The site on this tail fiber assembly protein from Studiervirinae is a mostly helical surface where nonpolar side chains lie among charged and polar ones. A binder has to cover the greasy parts closely without burying a charge or hydrogen-bonding group that has no partner. All the structures and outcomes described here come from computational predictions, assessed at the binding interface, and none is a measurement.

Target sequence: MYQGTFVNTGTMQIPEWPDVIINVATNEKGESYYDLRNAEGRPEFVVLVHPETGYVTGCNREGNFSFAYPLKVYFMDKVPEDSIENPGIYRWDDEFGWRKRIDVAAWKYNQELESKDEIIMAATSGDFEKVKQIQEWVATAKAYKGNGYEPPLPEKPY

Starting minibinder, 64 residues: GLEEFFRQLKAAKSEAEALSIIQSNPGIDLDAFRKLATKEMSLDELNVIAGGFVKAYREAKARQ

The binder meets the target with helix 3, helix 4 and the loop between them. Each step makes two replacements in the parent sequence, the best design up to that point, so an outcome belongs to the pair and any reason offered is an inference.

## Step 1: positions 33 and 46

F33->N with L46->F underperforms badly in silico. In the parent, binder F33 rests on target I120, and L46 on K116 and I120. The variant has no reliable pose. Asparagine offers little nonpolar cover for I120, and a rigid ring may not fit where leucine does.

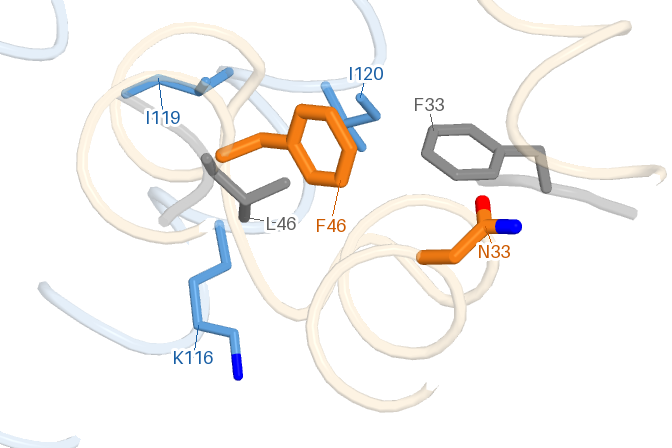
L46->F and F33->N laid onto the parent's pose near target K116, I119 and I120, with old side chains gray, new ones orange and target residues blue. Here and below, any dashes link polar atoms that lie close in one sampled model; the text goes by what most predictions agree on, which may be fewer bonds.

## Step 2: positions 46 and 53

L46->Q with F53->Y is predicted to be strongly deleterious, and its placement is uncertain. Both original residues touch target I120, with F53 also covering A123 and T124. The new amide and hydroxyl may each be costly to bury on this largely nonpolar patch.

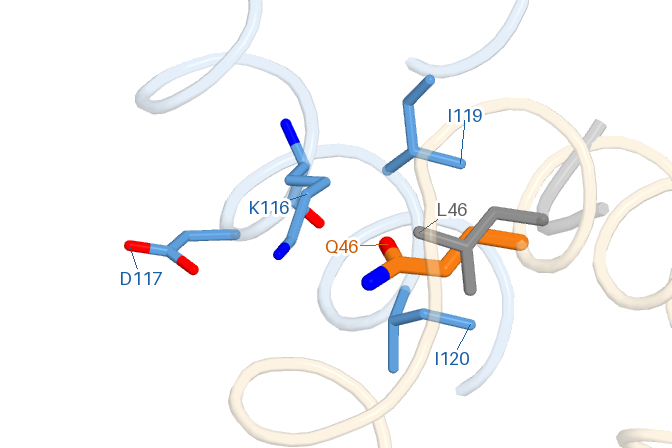
L46->Q beside target K116, D117, I119 and I120.

## Step 3: positions 54 and 57

V54->A with Y57->D comes out far behind in the prediction, without a dependable pose. Binder V54 sits against target A123, G126 and F128, while Y57 lies over S125 and G126. Alanine shortens the first contact, and aspartate trades a broad ring for a charge that target D127 could repel.

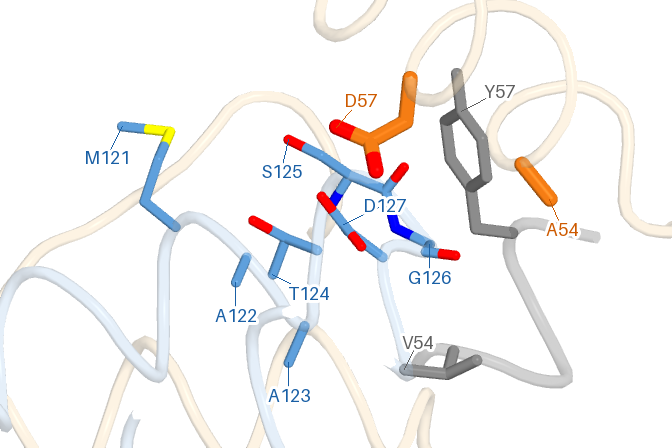
V54->A and Y57->D laid onto the parent's pose along target M121 to D127.

## Step 4: positions 30 and 43

L30->M with L43->I is predicted to bind better. Binder L30 has no steady target contact, and M30 only grazes T124. I43 keeps the leucine's contacts with target K116 and V138 and adds E112 and S115. Elsewhere, binder D44 gains a salt bridge to K142, and R58 settles against F128.

Isoleucine branches closer to the backbone than leucine, which may suit this spot between target helices, though the methionine could also contribute. Both replacements enter the parent sequence.

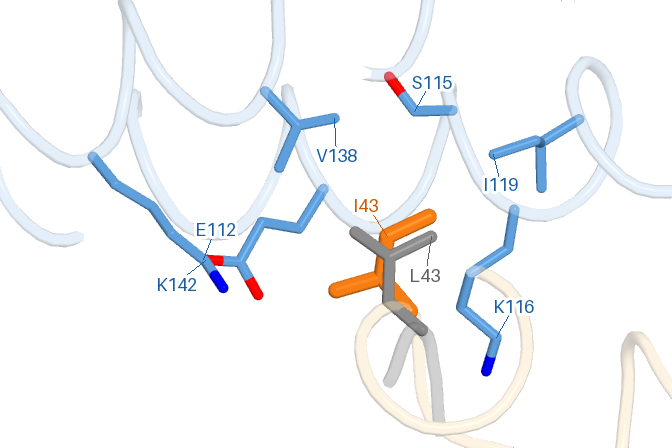
L43->I among target E112, S115, K116 and V138.

## Step 5: positions 34 and 41

R34->V with M41->Q underperforms by a wide margin in silico, leaving no trustworthy pose. Binder R34 lays its long chain over target I120 and M121 and hydrogen-bonds to T124. Valine lacks both the reach and the polar tip. M41 bonds to K116 through its backbone, which glutamine could also do, so any harm there would probably be indirect.

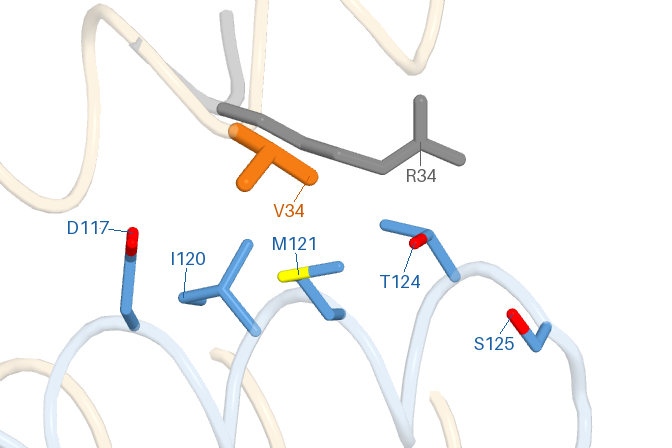
R34->V near target I120, M121 and T124.

## Step 6: positions 43 and 54

The prediction puts I43->S with V54->A far behind and cannot place the binder reliably. Binder I43 fits among target E112, S115, K116 and V138, and V54 meets A123 and F128. Shrinking both plausibly loosens helix 4 at two well-separated points.

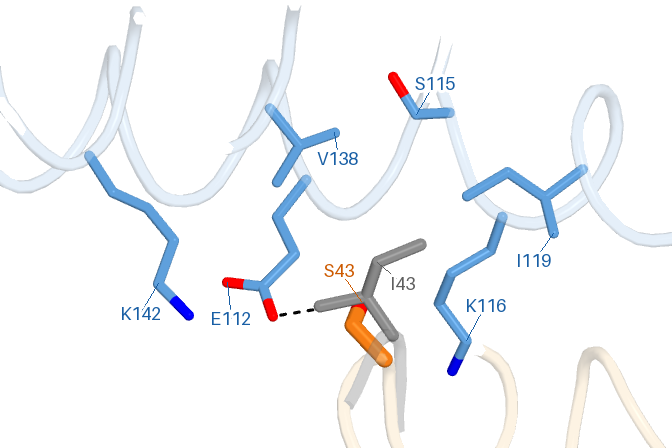
I43->S facing target E112, S115, K116 and V138.

## Step 7: positions 37 and 50

A37->V with A50->F is predicted to bind much worse, with no convincing pose. Binder A37 just brushes target I120, and A50 sits against I119. An alanine already touching the target may have little room to grow, so the phenylalanine could hold the helices apart.

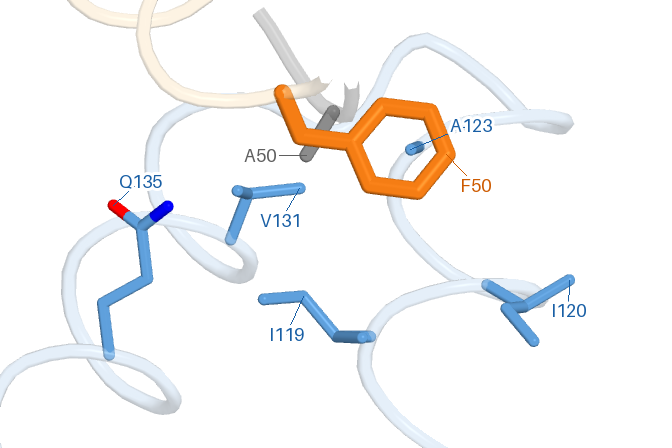
A50->F near target I119, A123, V131 and Q135.

## Step 8: positions 43 and 53

I43->P with F53->Y proves strongly deleterious in the prediction, and the pose is unresolved. Proline cannot reproduce isoleucine's shape against target K116 and V138, and it constrains the start of helix 4. Tyrosine again brings a hydroxyl to the ring that covers I120, A123 and T124, although neither step containing it tests it alone.

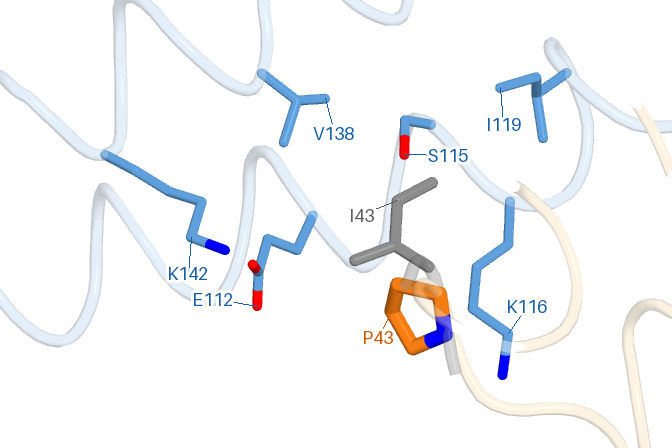
I43->P near target E112, K116 and V138.

## Step 9: positions 43 and 47

I43->L with N47->D falls far behind the parent sequence in silico, and no reliable pose emerges. Leucine, in place of the isoleucine against target K116 and V138, is compatible with a pose in the starting design, so suspicion leans toward the aspartate. Binder N47 lightly touches I119 and Q135, where a partly buried charge could be costly.

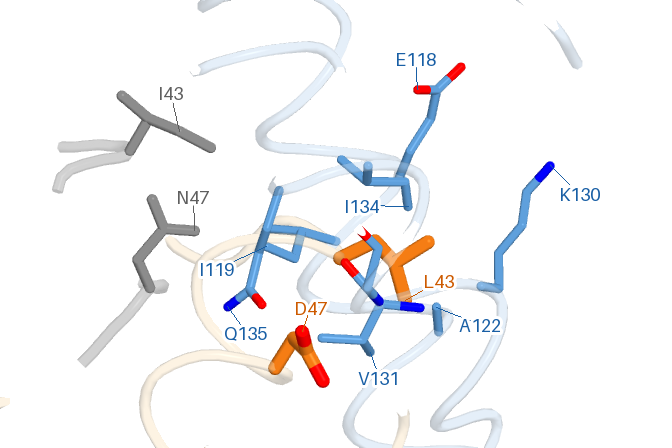
I43->L and N47->D laid onto the parent's pose near target E118, I119, V131 and Q135.

## Step 10: positions 43 and 47

I43->N with N47->W is predicted to bind far worse. Binder N43 hydrogen-bonds to target S115 and the E112 backbone and still touches K116, but gives up V138. W47 spreads over I119, I134, Q135 and V138, where asparagine made only light contact.

Meanwhile, helix 3 loses the F33 contact with I120 and the T38 backbone bond to K116. New local contacts may therefore come at the expense of how the whole binder sits.

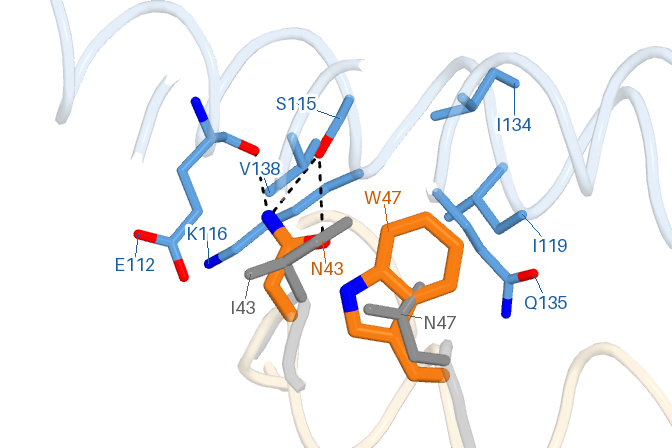
I43->N and N47->W with target E112, S115, I119, I134, Q135 and V138.

## Step 11: positions 34 and 39

R34->N with K39->T underperforms in silico. Binder N34 keeps the hydrogen bond to target T124 and rests against it, but no longer covers I120 and M121. Position 39 only skims K116 with either residue. This suggests that arginine's long chain matters beyond its hydrogen bond.

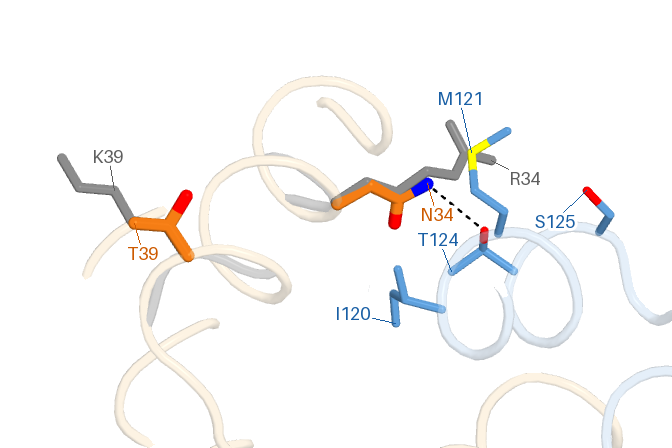
R34->N and K39->T, shown with target I120, M121, T124 and S125.

## Step 12: positions 34 and 57

For R34->Y with Y57->Q, the predicted effect is severely deleterious, and the pose is uncertain. Tyrosine is large but may not follow arginine's flexible path over target I120 and M121 to T124. Glutamine removes the flat ring that lies on S125 and G126.

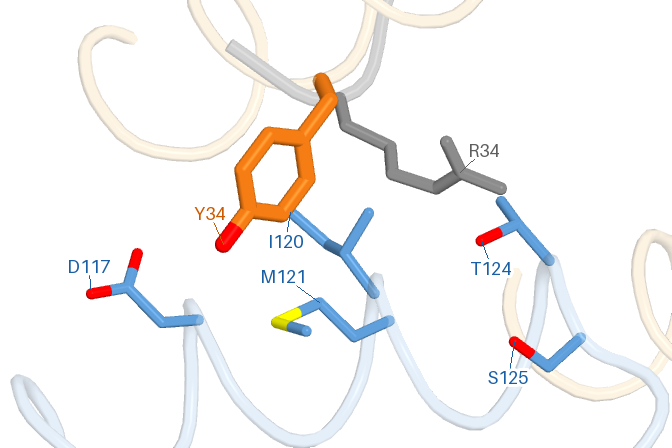
R34->Y near target I120, M121 and T124.

## Step 13: positions 46 and 54

L46->V with V54->L outperforms the parent sequence by a wide margin in silico. Binder V46 retains the leucine's contacts with target K116, I119 and I120. L54 keeps A123 and F128 and extends to G126 and V131.

The rest of the interface shifts too. Binder R34 exchanges its T124 hydrogen bond for packing and a salt bridge with D117, and T38 gains a bond to the D117 backbone. F33 eases off I120, and I43 leaves S115. Less bulk at 46 and more reach at 54 may together seat helix 4 better. Both replacements are carried forward.

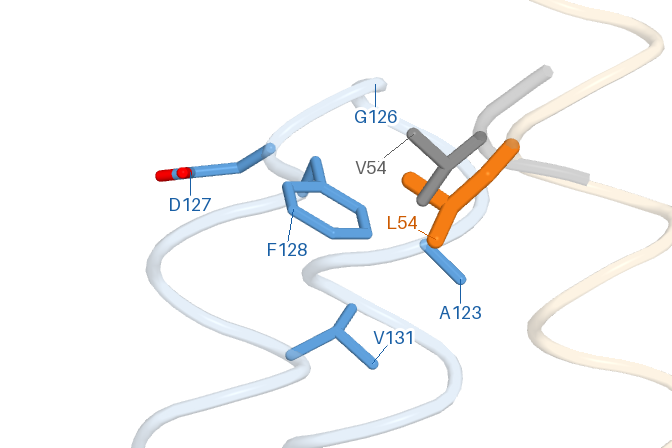
V54->L against target A123, G126, F128 and V131.

## Step 14: positions 33 and 46

F33->W with V46->Y is predicted to bind far worse and yields no dependable pose. Binder F33 now only grazes target I120, while V46 nestles against K116, I119 and I120. As in step 1, a ring at 46 may be too bulky, though position 33 changes both times and could share the blame.

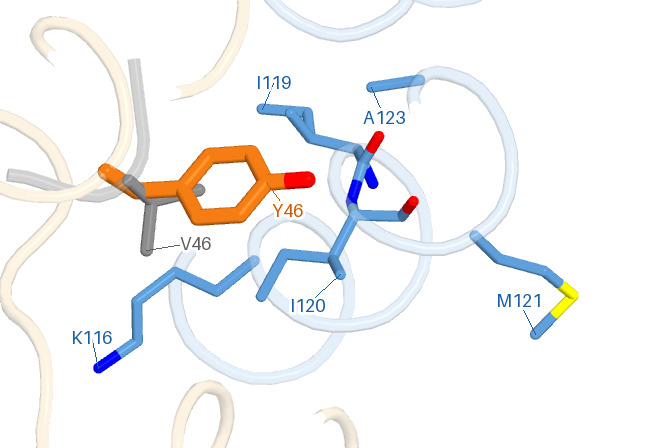
V46->Y laid onto the parent's pose near target K116, I119 and I120.

## Step 15: positions 34 and 47

R34->E with N47->H lands far behind in the prediction, with its placement in doubt. Glutamate puts a negative charge where arginine pairs with target D117, probably turning attraction into repulsion. Histidine may also fail to match the geometry of the hydrogen bond from binder N47 to Q135.

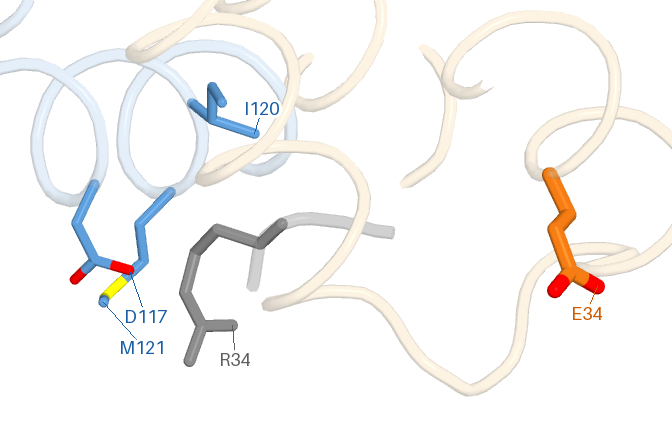
R34->E laid onto the parent's pose near target D117, I120 and M121.

## Step 16: positions 53 and 54

F53->K with L54->W underperforms heavily in silico and has no credible pose. Lysine replaces the ring on target A123 and T124 with a charged chain. Tryptophan may overfill the space that leucine occupies among A123, G126, F128 and V131.

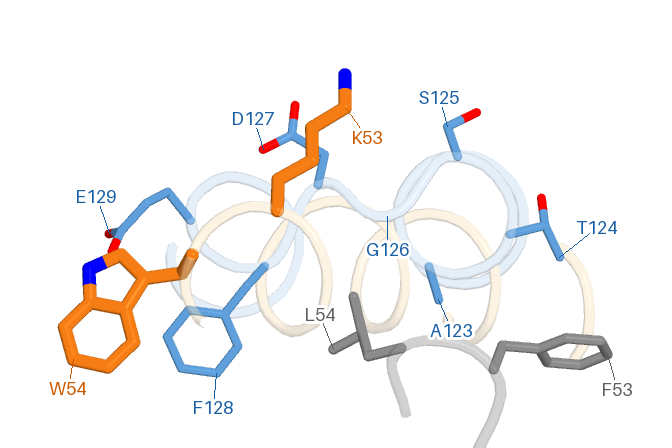
L54->W and F53->K laid onto the parent's pose near target A123, T124, G126 and F128.

## What this target wants

The best design comes from step 13 and carries L30->M, L43->I, L46->V and V54->L. It is predicted to bind far better than the starting design, with a confidently modelled interface.

Final sequence: GLEEFFRQLKAAKSEAEALSIIQSNPGIDMDAFRKLATKEMSIDEVNVIAGGFLKAYREAKARQ

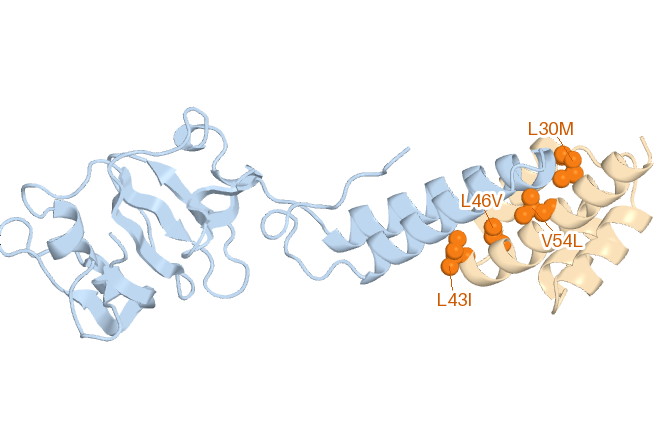
The final complex, with the target pale blue, the binder pale orange and side chains that differ from the start as orange spheres.

The predictions favor closely fitted aliphatic residues along binder helix 4: isoleucine at 43 against target E112 and V138, valine at 46 against K116, I119 and I120, and leucine at 54 against F128 and V131. They favor keeping the rings of F53, over A123 and T124, and Y57, over S125 and G126, along with a small residue at 50.

The favored polar contacts accompany this packing. Binder R34 covers target I120 and M121 while pairing with D117, N47 hydrogen-bonds to Q135, and the backbone at T38 and M41 bonds to K116.

The predictions disfavor polar residues or proline at 43, rings or an amide at 46, alanine or tryptophan at 54, added polarity at 53, and loss of the arginine at 34 or the ring at 57. Since every replacement comes with a partner, these cautions are firmest where several different pairs agree.